Side-chain choices in a minibinder against a GajA/Old nuclease-like protein

The target is a gammaproteobacterial protein annotated as containing an endonuclease GajA/Old nuclease/RecF-like AAA domain. Its site combines an exposed strand with hydrophobic side chains from nearby strands, helices and loops.

Target sequence: MRLIKARVQNYRSIIDTGEFEVENLKTILVGPNEAGKTAILQALQQLNPPAKAPKFNVLRDYPRSKYHKISRKEVDAENVEVVRGTFSLSDEEISNAPDRLKGKELKYIFYRKMNNGGGALDRRRSTP

Starting binder, 75 residues: NSFQNAQFNMMEQAMKEVRALLAGKLDRKPAYGMEVEIDGRTYRPEELDSEEDEKVMQESMDLAEKAMEAAMKRQ

Here is the predicted structure of the unmutated complex.
């Protein structure tokens, strides 16, 4: 399973990259904005977090340029999408497909919102 | 390059939430989500209108889990 496209939104200095092909990532990362490059890489890490991956924090991670929208209740910052990945299967992986899916072009889209698991207990935001 | 060979904890969490949604057991806002595109048609777990589309989604998730397990063994 191979990441082929991504999109980063609402994360630090990033408002919205739009969808981009991963093969073009080097061109995107060569640009003059080092903080934007770091933010893109950090958000993409959330597509493949090990058990120790950092959690999101609205105060740290939501774009400061849009912070007034939170206090004005124009946005629920915990419900915004941050990172999205589009994945394809190799021919070997597709060869394992059940009959319903055989011979079809399959793409999987996975995404993560700024909240950390349905918002049950985020200690960073719930600190007394 | 870890982005091109994505390790799949977020995918596992997304599919866990989707399975709970389809079973009627998800009782809070999801933090993760997924869609499957098959020959240009997008299947969203919250918009499935038939038993056939639910089978498509379930079988698609099963295939993705197999692919992830195989990829993790090669690492």
């Amino acid at each position: 399973m191979r990441l082929i496209k991504a999109r980063v939104q609402n994360y630090r200095s990033i408002i919205d990259t739009g969808e981009f092909e991963v093969e073009n990532l080097k061109t995107i990362l060569v640009g003059p904005n080092e903080a934007g490059k770091t933010a893109i890489l950090q958000a993409l890490q959330q597509l493949n977090p090990p058990a120790k991956a950092p959690k999101f924090n609205v105060l740290r991670d939501y774009p400061r340029s849009k912070y007034h929208k939170i206090s004005r209740k124009e946005v629920d910052a915990e419900n915004v999408e941050v990172v999205r990945g589009t994945f394809s299967l190799s021919d070997e992986e597709i060869s394992n497909a059940p009959d319903r899916l055989k011979g079809k072009e399959l793409k999987y889209i996975f995404y993560r919102k700024m909240n950390n698991g349905g918002g049950a207990l985020d200690r960073r935001r719930s600190t007394p | 390059n870890s982005f091109q060979n994505a390790q799949f904890n977020m995918m596992e969490q997304a599919m866990k939430e989707v399975r709970a949604l389809l079973a009627g057991k998800l009782d809070r806002k999801p933090a993760y989500g997924m869609e499957v595109e098959i020959d240009g048609r997008t299947y969203r777990p919250e918009e499935l209108d038939s038993e056939e589309d639910e089978k498509v989604m379930q079988e698609s998730m099963d295939l993705a889990e197999k692919a992830m397990e195989a990829a993790m063994k090669r690492q």

The binder pairs its own strand with target residues Lys107 to Lys113 and sets two helices alongside. All structures and binding changes here come from computation, not experiment. Each step modifies the best design so far, called the reference, and is compared with it.

Step 1 makes A64V and A67Q in the second helix, and predicted binding is about the same. Val64 keeps alanine's contacts with target Met1 and Tyr108 and also reaches Phe110, while Gln67 stays against target Glu93 but loses Met1. Binder Met15 also leaves target Phe110, so gains and losses may cancel. The starting design remains the reference.

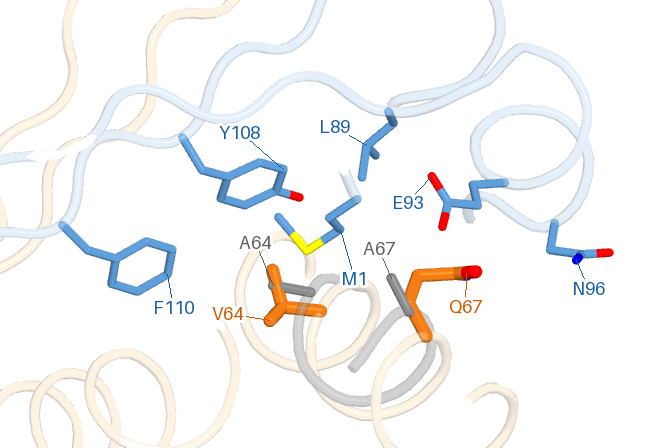
A64V and A67Q near target Met1, Glu93, Tyr108 and Phe110, with old side chains gray, new ones orange and target residues blue. Each close-up shows one of several predicted models, with close polar atoms joined by dashes; only those that persist from model to model count as bonds in the text.

Step 2 combines A31G, in the loop before the strand, with E52M in the second helix. The predicted effect is neutral. Gly31 loses contact with target Asn115 but keeps the backbone hydrogen bond to Lys113, which needs no side chain. Met52 trades a salt bridge to target Arg100 for simple contact, suggesting that this charge pair is dispensable. Neither is kept.

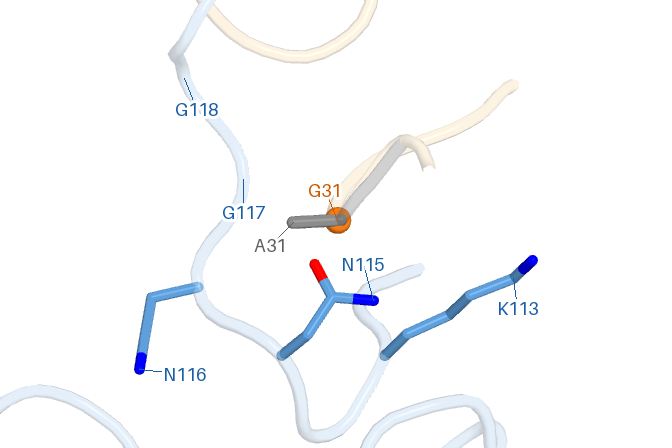
A31G beside target Lys113 and Asn115.

Step 3 pairs E35K in the strand with E59V in the second helix, and predicted binding is stronger. Glu59 had a salt bridge to target Arg100; Val59 gives it up, stays against Pro98 and reaches Leu101, nonpolar neighbors that suit valine. Lys35 keeps the backbone pairing with target Ile109 but turns a salt bridge with Arg84 into a meeting of like charges. Hydrophobic contact plausibly outweighs the lost charge pairs, though neither substitution is tested alone. Both enter the reference.

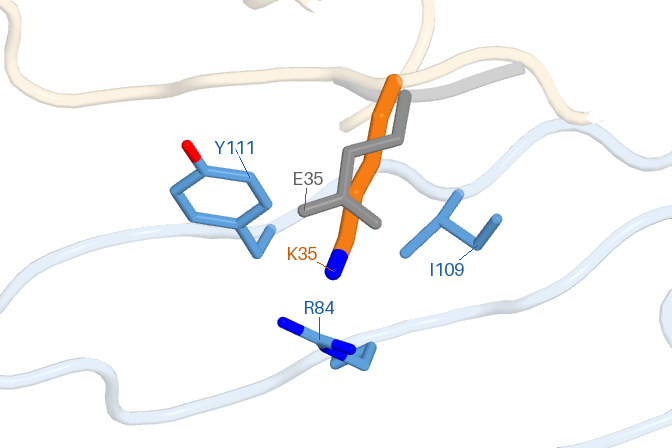
E35K with target Arg84, Ile109 and Tyr111.

Step 4 introduces Y32W and M34H in the strand, which together are expected to hurt greatly. In the reference, Tyr32 lies against target Arg112 and Met34 against Phe110. The variant cannot be placed reliably, so its contacts are unknown. Polar histidine may be a poor replacement for flexible, nonpolar methionine, but this pair cannot establish that. Both are dropped.

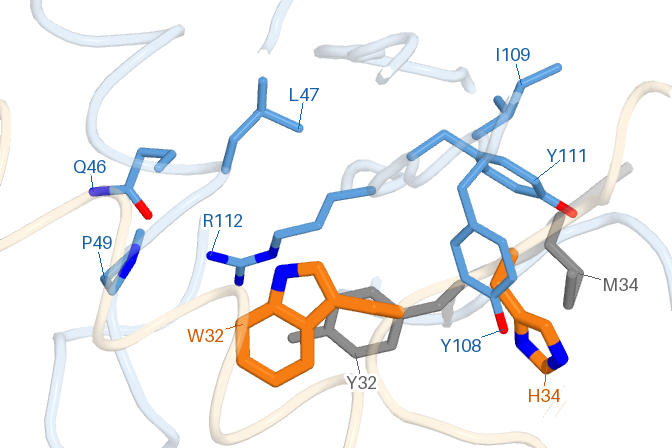
Y32W and M34H near target Leu47, Tyr111 and Arg112.

Step 5 makes Y32F in the strand and L63K in the second helix. Predicted binding is much weaker, again without a trustworthy model of the complex. Phenylalanine removes only a hydroxyl near target Arg112, whereas lysine brings a charge where leucine met target Leu89 and Ala97. Burying that charge is the likelier problem, though unproven, and the reference stands.

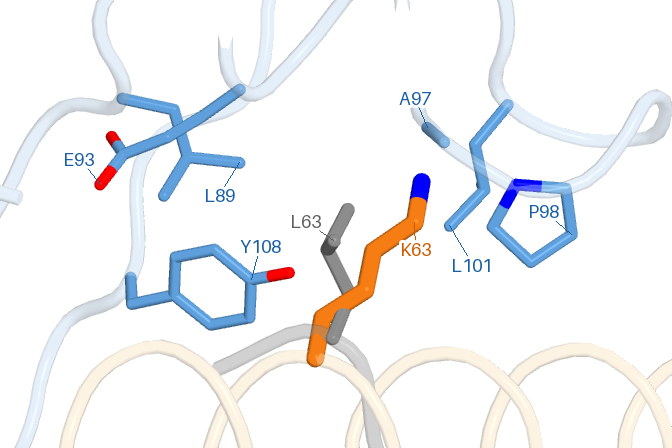
L63K laid onto the earlier design's pose, among target Leu89, Ala97 and Leu101.

In step 6, S60A in the second helix is expected to hurt. Like serine, alanine touches target Tyr108 and hydrogen bonds to it through the backbone, so the local contacts do not explain the result. The first helix does lose contacts with target Leu25, Arg84 and Phe87, perhaps reflecting a subtle change in seating. Serine stays.

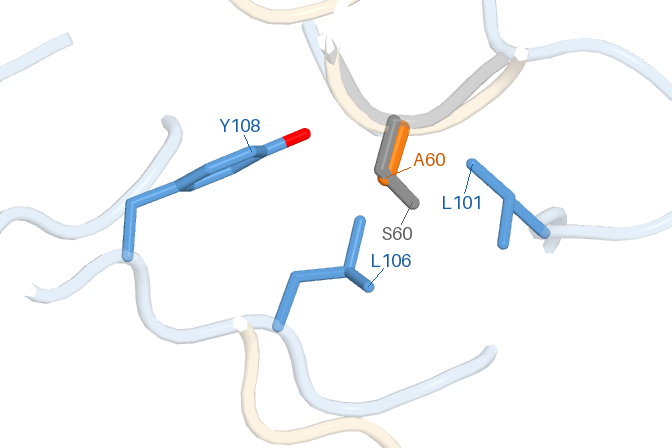
S60A beside target Leu101, Leu106 and Tyr108.

Step 7 combines I38K in the strand with E52Y in the second helix, and the variant is expected to be a much weaker binder. No dependable binding arrangement emerges. Ile38 had rested against target Lys104 and Leu106, where lysine would meet a like charge and a hydrophobic surface. Tyr52 removes the salt bridge to target Arg100, but step 2 tolerated that loss, so suspicion falls on Lys38 or tyrosine's bulk. Both are discarded.

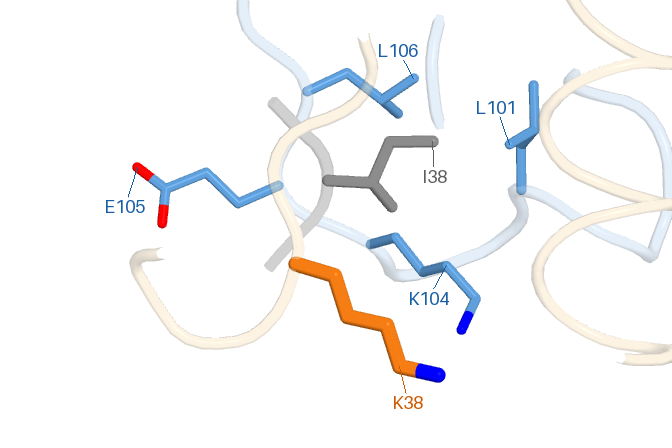
I38K laid onto the earlier design's pose, near target Lys104 and Leu106.

Step 8 makes N9A and M11H in the first helix, with a negative predicted effect. Asn9 had hydrogen bonded to the backbone of target Asn48 and touched Pro49 and Pro50; alanine holds no lasting contact. His11 keeps methionine's neighbors, target Met1, Phe87 and Phe110, but is more polar than they would seem to favor. Either could be responsible, and neither is kept.

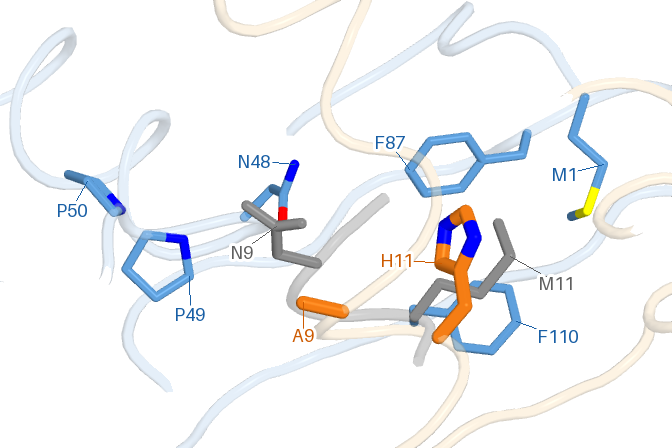
N9A and M11H with target Asn48, Pro49, Phe87 and Phe110.

In step 9, Q7F in the first helix is expected to help. Gln7 had touched target Leu3 and Phe87 and hydrogen bonded to the backbone of Leu44. Phenylalanine gives up that bond and settles among target Leu3, Ala6, Leu44, Leu47, Val83 and Gly85. This largely nonpolar pocket probably rewards a large ring more than a polar amide. Phe7 joins Lys35 and Val59 in the reference.

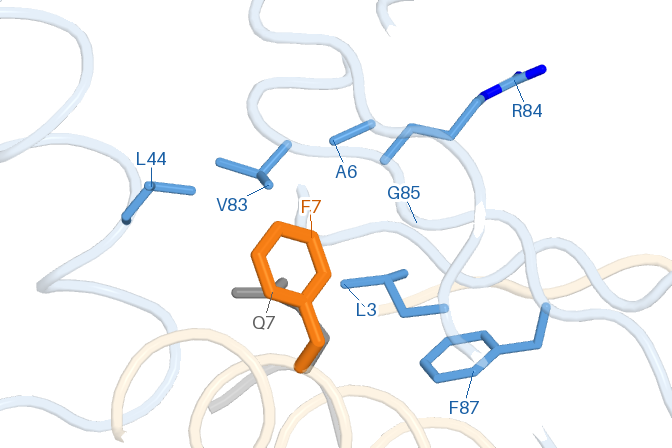
Q7F among target Leu3, Ala6, Leu44, Val83 and Gly85.

Step 10 tries Y32W alone, and predicted binding is essentially unchanged. Tryptophan loses tyrosine's hydrogen bond to target Arg112 but still lies against it and adds contact with Leu47. This points to M34H as the main trouble in step 4, although the reference has since changed. Tyr32 stays.

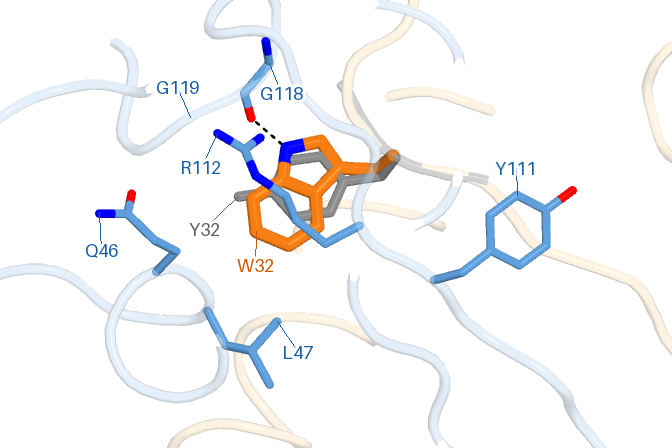
Y32W near target Leu47 and Arg112.

Step 11 makes Y32P at the same strand position, and the predicted effect is strongly negative. The complex can no longer be modelled with confidence. Proline lacks the aromatic face that tyrosine and tryptophan offer target Arg112, and its constrained backbone may distort the strand just where pairing begins. It is rejected.

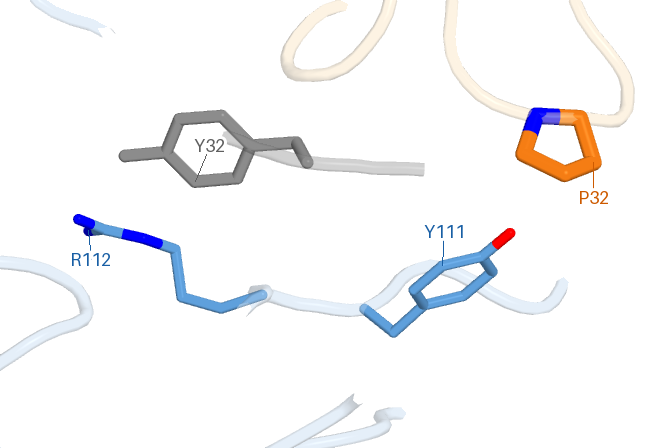
Y32P laid onto the earlier design's pose, beside target Tyr111 and Arg112.

In step 12, V36E in the strand is expected to make little difference. Valine had rested against target Tyr108, whereas glutamate only grazes Lys107 and Tyr108. New polar contacts, including a salt bridge from binder Lys29 to target Asp76, may compensate. The reference keeps valine.

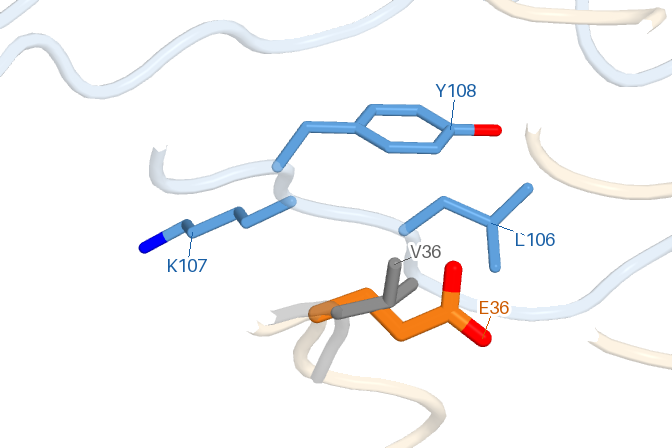
V36E beside target Lys107 and Tyr108.

Step 13 makes S60N in the second helix, and predicted binding is much weaker. Asparagine hydrogen bonds to target Tyr108, but serine's backbone bond and close fit to that ring are gone. Binder Val56 also loses target Arg100, and the loop before the strand loses contacts with target Asn115. With alanine also unfavorable, this position seems sensitive to both size and polarity. Serine is retained.

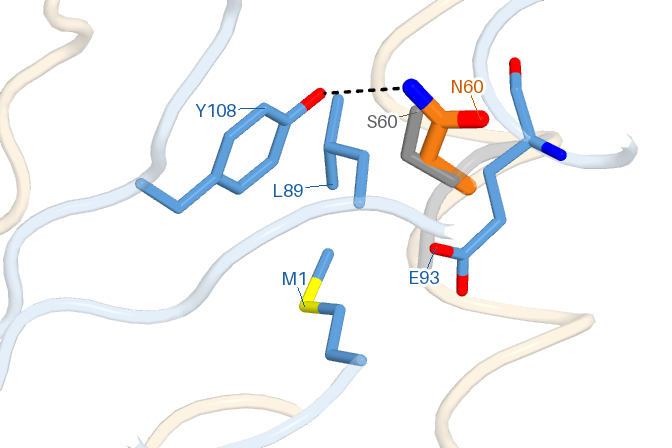
S60N near target Leu89, Glu93 and Tyr108, with the old binder laid onto the new pose.

Step 14 makes D39N in the loop after the strand, with a neutral predicted effect. Asparagine reproduces aspartate's contact with target Lys104 and its hydrogen bonds to the backbone of Glu105. Shape and hydrogen bonding apparently matter more here than charge. The reference is unchanged.

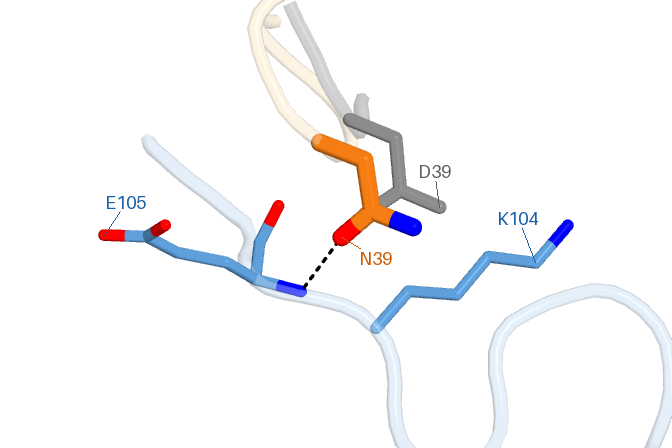
D39N with target Lys104 and Glu105.

In step 15, F7M in the first helix is expected to give a weaker binder. Methionine still reaches target Leu3 and Val83 but loses Ala6, Leu44, Leu47 and Gly85. Hydrophobicity alone seems insufficient, since a slender chain fills the pocket less fully than a ring. Phe7 stays.

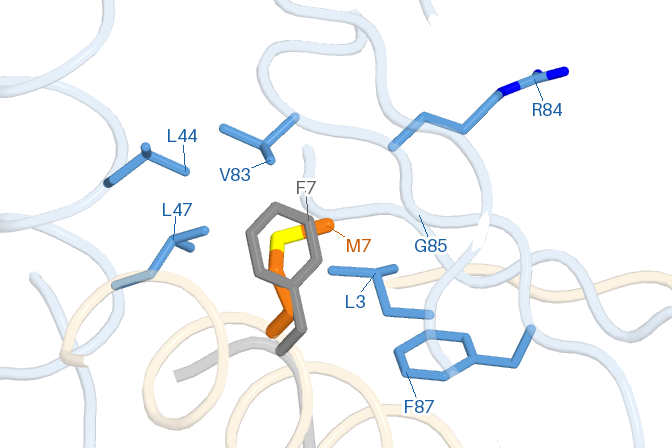
F7M among target Leu3, Leu44, Leu47 and Val83.

Step 16 combines F7N in the first helix with S60V in the second, and the pair is expected to hurt. Asn7 touches target Leu47, Asn48 and Phe87, leaving most of phenylalanine's pocket. Val60 preserves serine's contacts with target Tyr108 and adds Leu101. The vacated pocket fits the earlier results at position 7, but valine's own effect is unknown. Neither is carried forward.

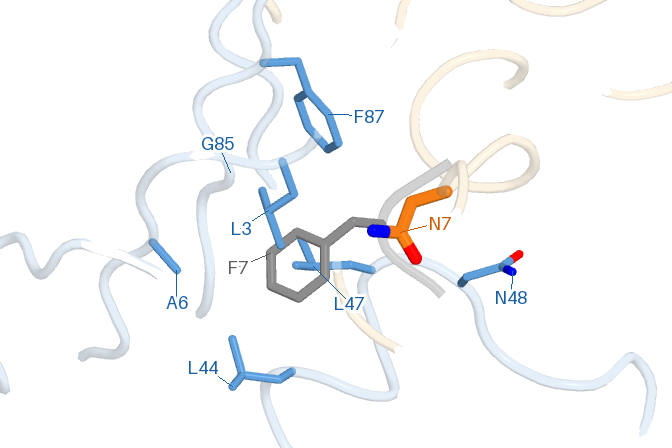
F7N near target Leu47, Asn48 and Phe87.

Step 17 makes P30D in the loop before the strand, and predicted binding is far weaker. Pro30 had hydrogen bonded through its backbone to target Asn115, whereas aspartate only brushes Gly119. The binder shifts, and its first helix loses contacts with target Leu41 and Leu47. Proline's rigidity probably helps hold this loop in a suitable shape, and it is retained.

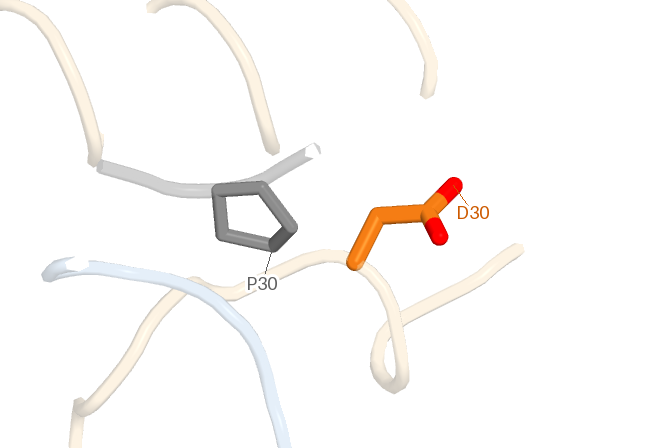
P30D, with the old binder laid onto the new pose.

The best design overall is that of step 9, carrying Q7F, E35K and E59V. Its modelled interface is confident, and it is expected to be a much stronger binder than the start.

Final sequence: NSFQNAFFNMMEQAMKEVRALLAGKLDRKPAYGMKVEIDGRTYRPEELDSEEDEKVMQVSMDLAEKAMEAAMKRQ

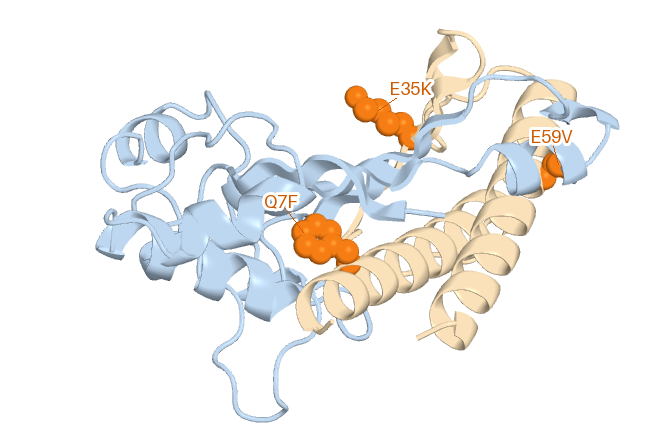
The final complex, with the target pale blue, the binder pale orange and side chains that differ from the start as orange spheres.

Against this target, the predictions favor a paired strand flanked by well-fitted hydrophobic side chains. On the binder, the clearest preferences are phenylalanine at 7 for the pocket around target Leu3, Leu44 and Val83, serine at 60 against target Tyr108, proline at 30, and tyrosine or tryptophan at 32 beside target Arg112. Paired substitutions suggest, less firmly, keeping asparagine at binder position 9 and nonpolar residues at 11, 34, 38, 59 and 63. Binder positions 36 and 39 tolerate a change of charge, and the salt bridges to target Arg84 and Arg100 appear expendable. The predictions argue against slimmer or polar residues at binder position 7, alanine or asparagine at 60, aspartate at 30, proline at 32 and, tentatively, histidine or lysine against the target's hydrophobic patches.